Nanobody mutations against a Gloeothece DUF4327 protein

A tryptophan, set in a helix just ahead of a lysine, is the landmark of the site on this target, a DUF4327 domain-containing protein from Gloeothece. The binder is a 120-residue nanobody. All structures and outcomes here come from computational prediction of the complex, and none is measured.

Target sequence: MTNQVAHPMVKFQRKVTTLVESKVIKSSDSIWKLALLYGDEWSFWKKELLDFGFTMQDPVQEVLLVEAWDEE

Starting nanobody: QVQLQESGGGLVQAGGSLRLSCAASGRISDDYAMAWFRQTPGKEREFVAAILLSDGDTLYADSVKGRLTISRGNAKNTVSLQMNVLKPDDTAVYYCAAIDLSGIEMKKYWGQGTQVTVSS

Structure prediction before any mutation:
Amino acid sequence: MTNQVAHPMVKFQRKVTTLVESKVIKSSDSIWKLALLYGDEWSFWKKELLDFGFTMQDPVQEVLLVEAWDEE
Amino acid sequence: QVQLQESGGGLVQAGGSLRLSCAASGRISDDYAMAWFRQTPGKEREFVAAILLSDGDTLYADSVKGRLTISRGNAKNTVSLQMNVLKPDDTAVYYCAAIDLSGIEMKKYWGQGTQVTVSS
């Protein structure tokens, strides 16, 4: 078993999971709500989400279902 | 492009209430959210609340849940912020924003701000 540094978007997914578990947002909520909650860190995550093919109106649930980001 | 005008700020005693309003003019579509932010001297603007114009869906910062309520106003492209049980920590300049959700940039347009001061 090799030690891996998690893809930065895995950290983002963990943060989103926390928001859903604490009921700040619902998994059915649109991604735009994340933009307002994350502020300064958003520009990196927005770029990654857009590169992956998301839109700001997609539900948060779809982000949580991603199993692999740009792994090579 | 988009112009925003806030109103309703002022001085209020702790525990009191205040209602802010914001009217947007210019080109605004249902793909916009309208939001309130606030700022104290020496700090960055802090998100307070937002509402999606298409369906009225809302989002609140944890610090204001249960005390502040954003709603669409009676006039088109108008939002209000009902502020209840106000605390001295709520003292800030409150900015209205319109946020273009249709673009990759999520372009934000800002009002000039309205001062809210909560005395103890």
């Amino acid at each position: 078993m090799t030690n891996q540094v998690a893809h930065p978007m895995v950290k983002f997914q963990r943060k989103v999971t926390t928001l859903v578990e604490s009921k700040v947002i619902k998994s059915s909520d649109s991604i735009w709500k994340l933009a307002l909650l994350y502020g300064d860190e958003w520009s990196f995550w927005k770029k990654e989400l857009l590169d992956f093919g998301f839109t700001m109106q997609d539900p948060v649930q779809e982000v949580l279902l991603v199993e692999a980001w740009d792994e090579e | 492009q988009v112009q925003l005008q806030e109103s309703g700020g002022g001085l209020v005693q702790a525990g009191g209430s205040l209602r802010l309003s914001c009217a947007a003019s210019g080109r605004i579509s249902d793909d916009y959210a309208m939001a309130w932010f606030r700022q104290t001297p020496g700090k960055e603007r802090e998100f307070v609340a937002a509402i999606l114009l298409s369906d009225g869906d809302t989002l609140y910062a944890d610090s204001v849940k249960g005390r502040l309520t954003i709603s669409r106003g009676n006039a088109k492209n108008t939002v209000s912020l009902q502020m209840n049980v106000l605390k001295p920590d709520d003292t800030a300049v409150y900015y209205c924003a319109a946020i273009d959700l249709s673009g990759i940039e999520m372009k934000k347009y800002w009002g000039q701000g309205t001062q809210v001061t909560v005395s103890s």

Numbering is sequential along each chain and follows no antibody scheme. The landmark, target Trp32, is initially contacted by binder Ala50 and Leu52 in CDR2 and Leu101 in CDR3. Binder Asp57, Thr58 and Leu59 gather around target Lys33, while framework Phe47 rests on target Leu36. Binder Ile104 reaches target Lys46 and Leu50, and binder Met106 lies against target Ala35 and Trp42. Each mutant is made from, and compared with, the best design so far, called the parent sequence.

Mutant 1. D57G, in CDR2, is predicted to be strongly deleterious. Binder Asp57 forms a salt bridge with target Lys33, although it also sits near the like-charged target Asp29. Glycine removes both the attraction and the repulsion, and the complex is no longer modelled with confidence. The salt bridge may be worth more than the repulsion costs, though glycine could also loosen the loop.

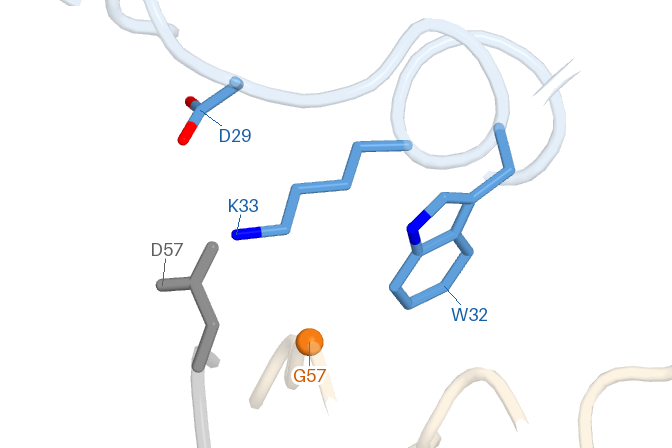
D57G near target Asp29, Trp32 and Lys33, with the old side chain in gray, the new one in orange and target residues in blue. In every panel, a dashed line is a polar contact in that particular model; the text follows the consensus of the predictions, so the two can differ.

Mutant 2. For T58R+L59G, both in CDR2, the predicted effect is strongly negative. In the parent, the backbone of Thr58 hydrogen-bonds to target Lys33, and Leu59 covers target Lys33, Leu36 and Leu37. The mutant has no reliable pose. Glycine strips away that nonpolar cover and arginine adds positive charge near a lysine, but their effects cannot be separated.

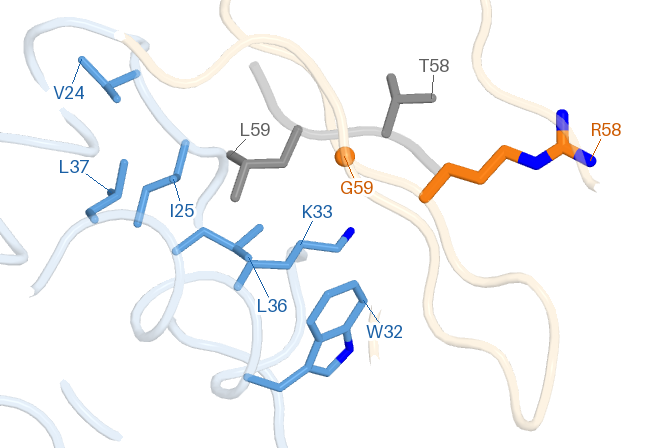
T58R+L59G with target Trp32, Lys33, Leu36 and Leu37.

Mutant 3. L52I ranks far worse. CDR2 Leu52 lies against target Trp32, and its isomer yields no dependable placement. Isoleucine is just as hydrophobic but branches next to the backbone, so the likely difficulty is shape, either against the ring or within the loop.

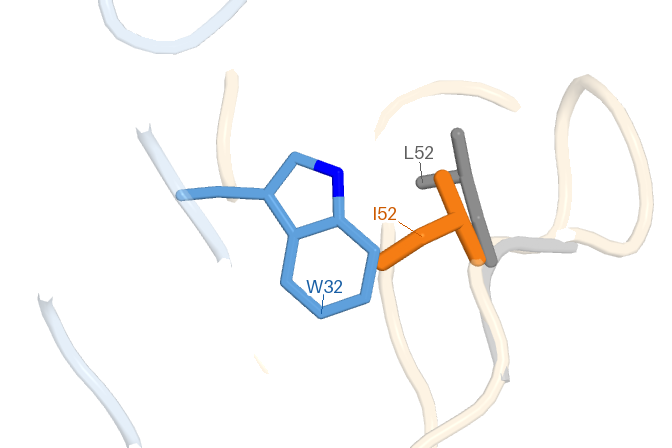
L52I beside target Trp32, overlaid on the parent's pose.

Mutant 4. L59K is predicted to be deleterious. Leu59 normally fits against target Leu36, Leu37 and Lys33, whereas the lysine mutant's binding mode is uncertain. A positive charge is plausibly a poor match for a patch made of leucines and another lysine.

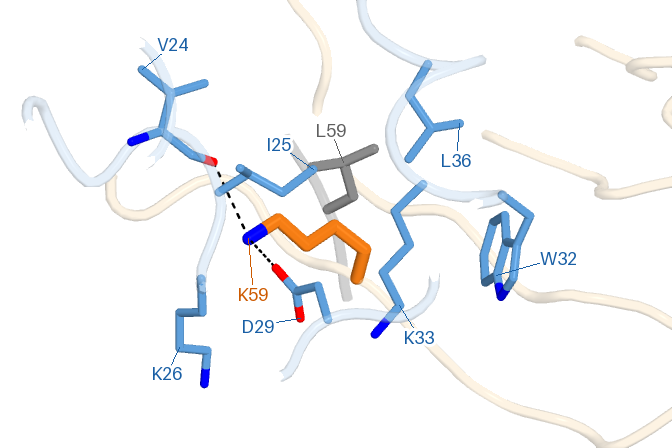
L59K with target Asp29, Trp32, Lys33 and Leu36.

Mutant 5. A50L+D57Y ranks far below the parent sequence. The small CDR2 residue Ala50 touches target Trp32, and Asp57 pairs with target Lys33. With both enlarged, no convincing complex emerges. Losing the salt bridge could be enough, and leucine may also crowd the tryptophan, but this pair cannot show which matters.

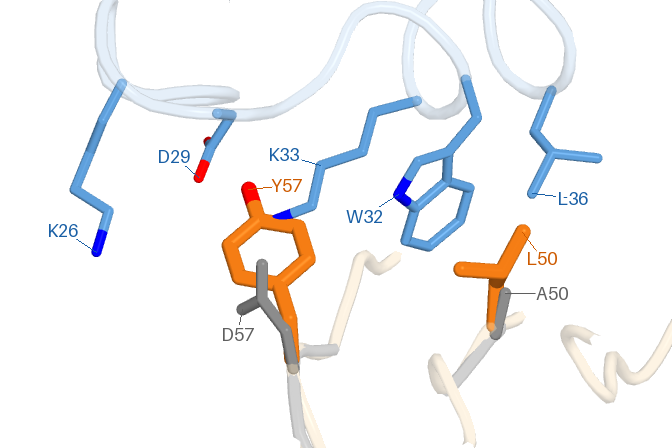
A50L+D57Y overlaid on the parent's pose, near target Asp29, Trp32, Lys33 and Leu36.

Mutant 6. With D57L, the predicted effect is strongly negative. Leucine is close to aspartate in shape but cannot pair with target Lys33, and the pose becomes unreliable. Together with the glycine result, this points to a need for the carboxylate itself. The starting nanobody remains the parent.

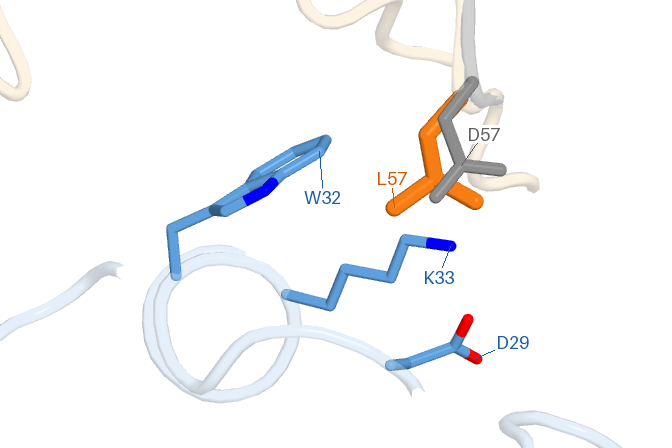
D57L overlaid on the parent's pose, with target Asp29, Trp32 and Lys33.

Mutant 7. I104M, in CDR3, is predicted to be beneficial. Ile104 touches target Leu50 and makes a backbone hydrogen bond to target Lys46. Met104 makes its backbone bond to target Trp42 instead, and its contacts spread over Trp42, Leu49, Leu50, Thr55 and Met56. Neighbouring binder Glu105 gains a salt bridge with target Lys46. The longer, unbranched side chain appears to reach further into this largely nonpolar pocket. I104M joins the parent sequence.

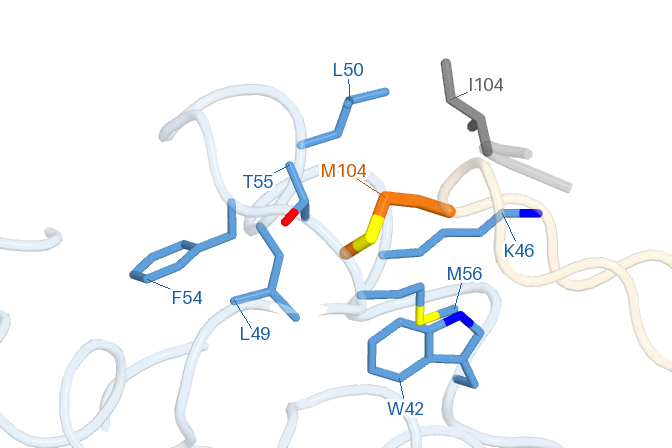
I104M among target Trp42, Lys46, Leu49, Leu50, Thr55 and Met56.

Mutant 8. L101W, also in CDR3, ranks far worse than the new parent. Here Leu101 contacts target Trp32 and Met56, and its backbone hydrogen-bonds to target Gln57. The tryptophan mutant cannot be placed with confidence. The large ring may not fit with the loops arranged as they are in this parent.

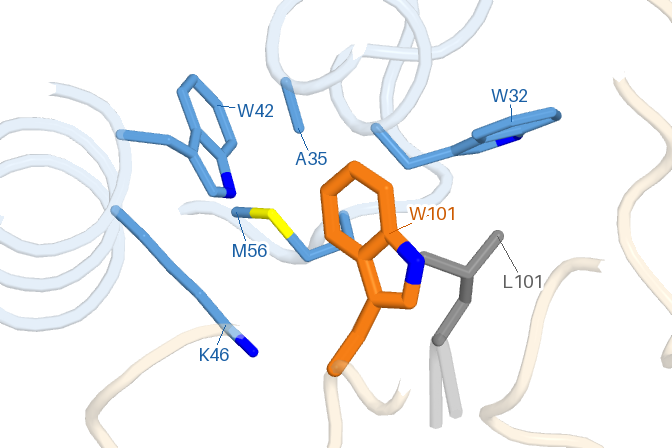
L101W with target Trp32, Ala35, Trp42 and Met56.

Mutant 9. L59S+M104L is predicted to be strongly deleterious. Leu59 now spans target Trp32, Lys33, Leu36 and Leu37, while Met104 occupies the pocket by target Trp42. Serine is too small to replace the first set of contacts, and leucine has less reach than methionine. No trustworthy pose results, and neither mutation can be blamed individually.

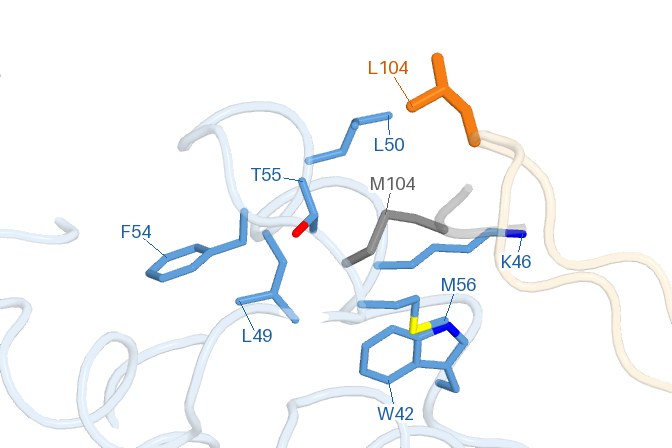
The M104L mutation overlaid on the parent's pose, among target Trp42, Leu49, Leu50 and Met56.

Mutant 10. The predicted effect of M104E is strongly negative, and the model no longer settles on a clear complex. Glutamate has roughly methionine's reach, but would put a charge among target Trp42, Leu49, Leu50 and Met56. Nearby target Lys46 apparently does not repay the cost of taking that charge out of water.

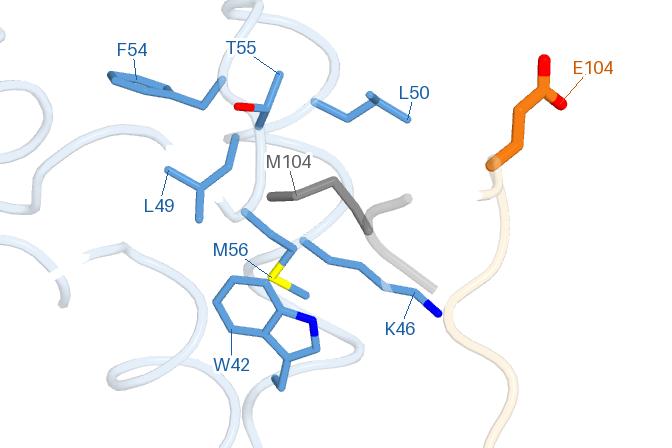
M104E overlaid on the parent's pose, with target Trp42, Lys46, Leu49, Leu50 and Met56.

Mutant 11. L59Y+L101Y ranks far worse. Both binder leucines touch target Trp32, with Leu59 extending to target Leu36 and Leu37, and Leu101 to target Met56. Replacing them with bulkier rings bearing hydroxyl groups leaves the pose uncertain. Either substitution could be responsible.

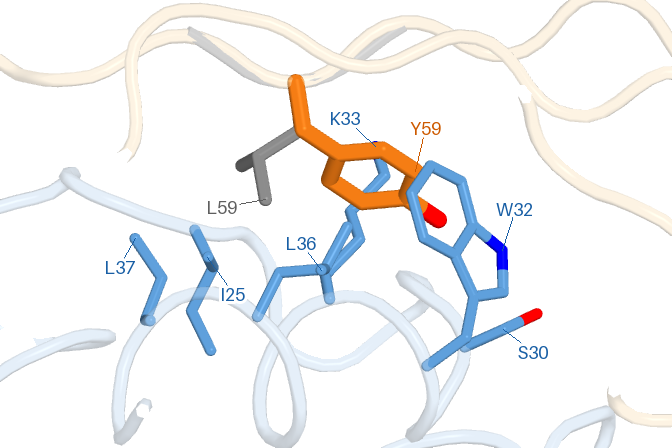
The L59Y mutation overlaid on the parent's pose, near target Trp32, Lys33, Leu36 and Leu37.

Mutant 12. L52Q is predicted to be neutral. Gln52 keeps leucine's contact with target Trp32 and adds hydrogen bonds to Trp32 and target Gln57, while binder Ile99 comes to rest on target Leu36. The new bonds may only offset the cost of shielding a polar amide. Like leucine, glutamine is unbranched next to the backbone, which fits the shape explanation for L52I. The parent sequence is unchanged.

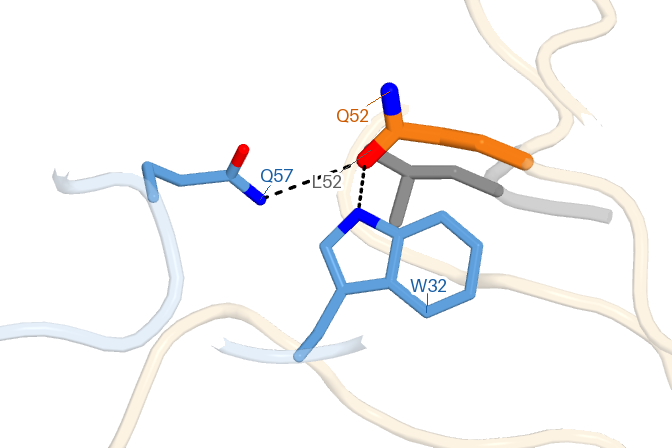
L52Q with target Trp32 and Gln57.

Mutant 13. L101Y alone has a strongly negative predicted effect. The parent's Leu101 contacts with target Trp32, Met56 and Gln57 give way to an unreliable model. This parent therefore accepts neither of the aromatic residues tried at position 101, perhaps for lack of room.

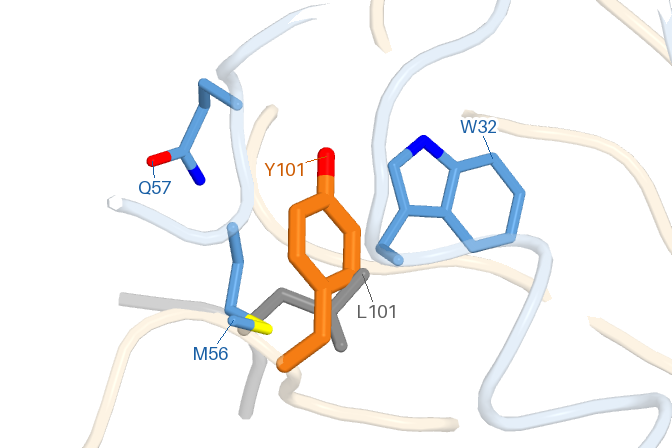
L101Y with target Trp32, Met56 and Gln57.

Mutant 14. L59Y alone also ranks far worse, with no credible pose, so each half of mutant 11 is damaging by itself. Leucine seems to offer the size and nonpolar surface that suit target Trp32, Lys33, Leu36 and Leu37. The smaller, charged and aromatic replacements tried all depart from that.

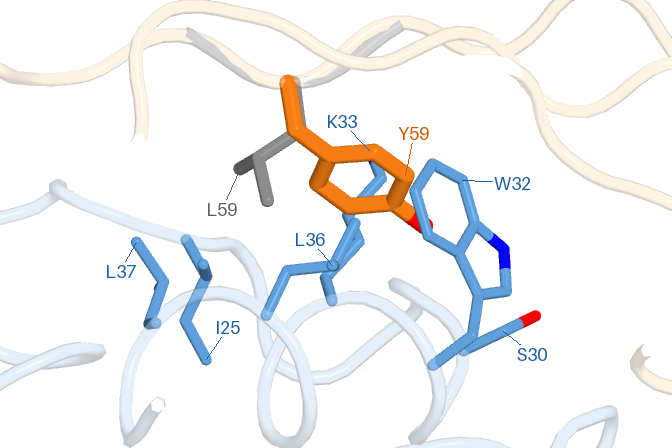
L59Y overlaid on the parent's pose, with target Trp32, Lys33, Leu36 and Leu37.

Mutant 15. T58V ranks about level with the parent. Val58 retains the hydrogen bond that Thr58 makes to target Lys33. That bond uses the binder's backbone, which probably explains why swapping a hydroxyl for a methyl matters so little. The mutation is not carried forward.

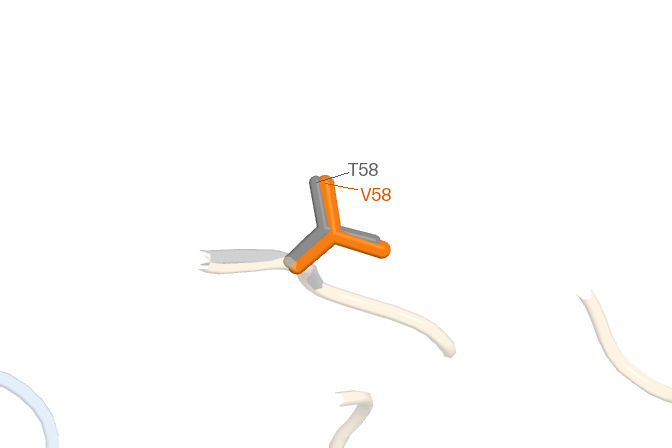
T58V, with no target residue close enough to be drawn.

Mutant 16. For L52Q+G103N, the predicted effect is positive. Gln52 again hydrogen-bonds to target Trp32 and Gln57, binder Ile99 meets target Leu36, and Met104 adds contact with target Lys46. CDR3 Asn103, like the glycine before it, only grazes target Met56. Since L52Q alone is neutral, the gain appears to need G103N, possibly in partnership with Gln52. Its own contacts do not explain this, though it may restrain the loop. Both mutations enter the parent sequence.

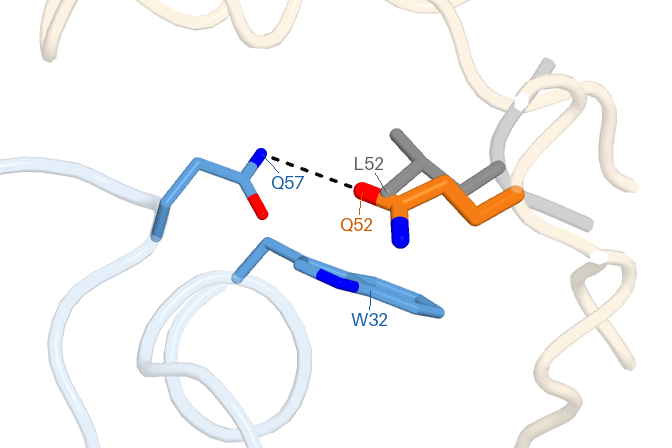
The L52Q mutation with target Trp32 and Gln57.

Mutant 17. L101W, made on this updated parent, ranks better. Leu101 here contacts only target Trp32, whereas Trp101 spans target Trp32, Leu36 and Met56. Binder Met104 gains contact with target Phe54, and Met106 with target Gly39. The broader packing seems to outweigh the loss of Gln52's hydrogen bonds and of Ile99's contact with Leu36. The same mutation ranks far worse in mutant 8, whose parent lacks only L52Q+G103N, so that pair may let the loops accommodate the ring. L101W is kept.

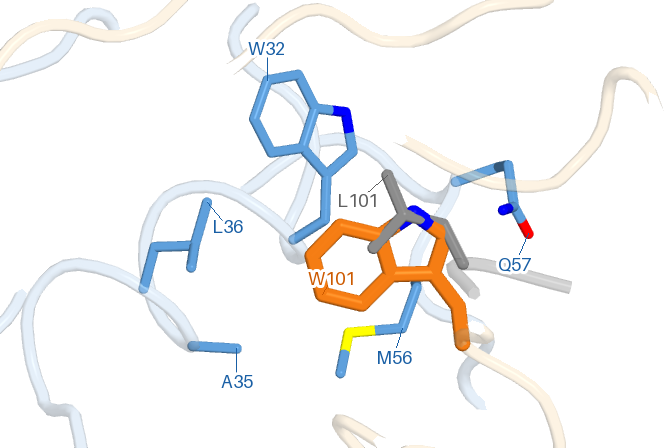
L101W with target Trp32, Ala35, Leu36, Met56 and Gln57.

The best design overall carries L52Q+L101W+G103N+I104M. It ranks far better than the starting nanobody, although its predicted interface is only moderately confident.

Final nanobody: QVQLQESGGGLVQAGGSLRLSCAASGRISDDYAMAWFRQTPGKEREFVAAIQLSDGDTLYADSVKGRLTISRGNAKNTVSLQMNVLKPDDTAVYYCAAIDWSNMEMKKYWGQGTQVTVSS

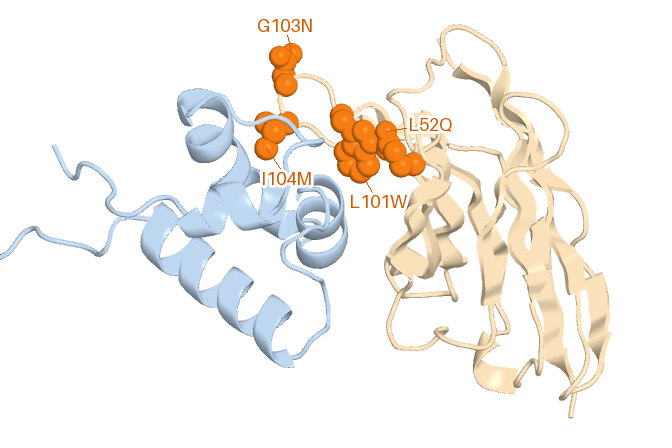
The final complex, with the target in pale blue, the binder in pale orange and side chains that differ from the start as orange spheres.

The predictions favor a binder that surrounds target Trp32 and Leu36 with well-fitted, mostly nonpolar side chains while pairing the target's lysines with acids. In CDR2, that means Asp57 for target Lys33 and Leu59 across Trp32, Lys33, Leu36 and Leu37. Position 52 takes leucine or glutamine, and position 58, which bonds through its backbone, takes threonine or valine.

In CDR3, they favor a flexible, nonpolar Met104 in the pocket lined by target Trp42, Leu49, Leu50, Phe54 and Met56, with Glu105 facing target Lys46. Binder Met106 and framework Phe47 add packing around target Leu36, though neither is varied here. Trp101 is favored only in the design that already has Gln52 and Asn103, so these residues are best transferred together.

The predictions disfavor removing the acid at binder position 57, placing isoleucine at 52, replacing Leu59 with lysine or tyrosine, putting glutamate at 104, and introducing an aromatic residue at 101 while Leu52 and Gly103 remain.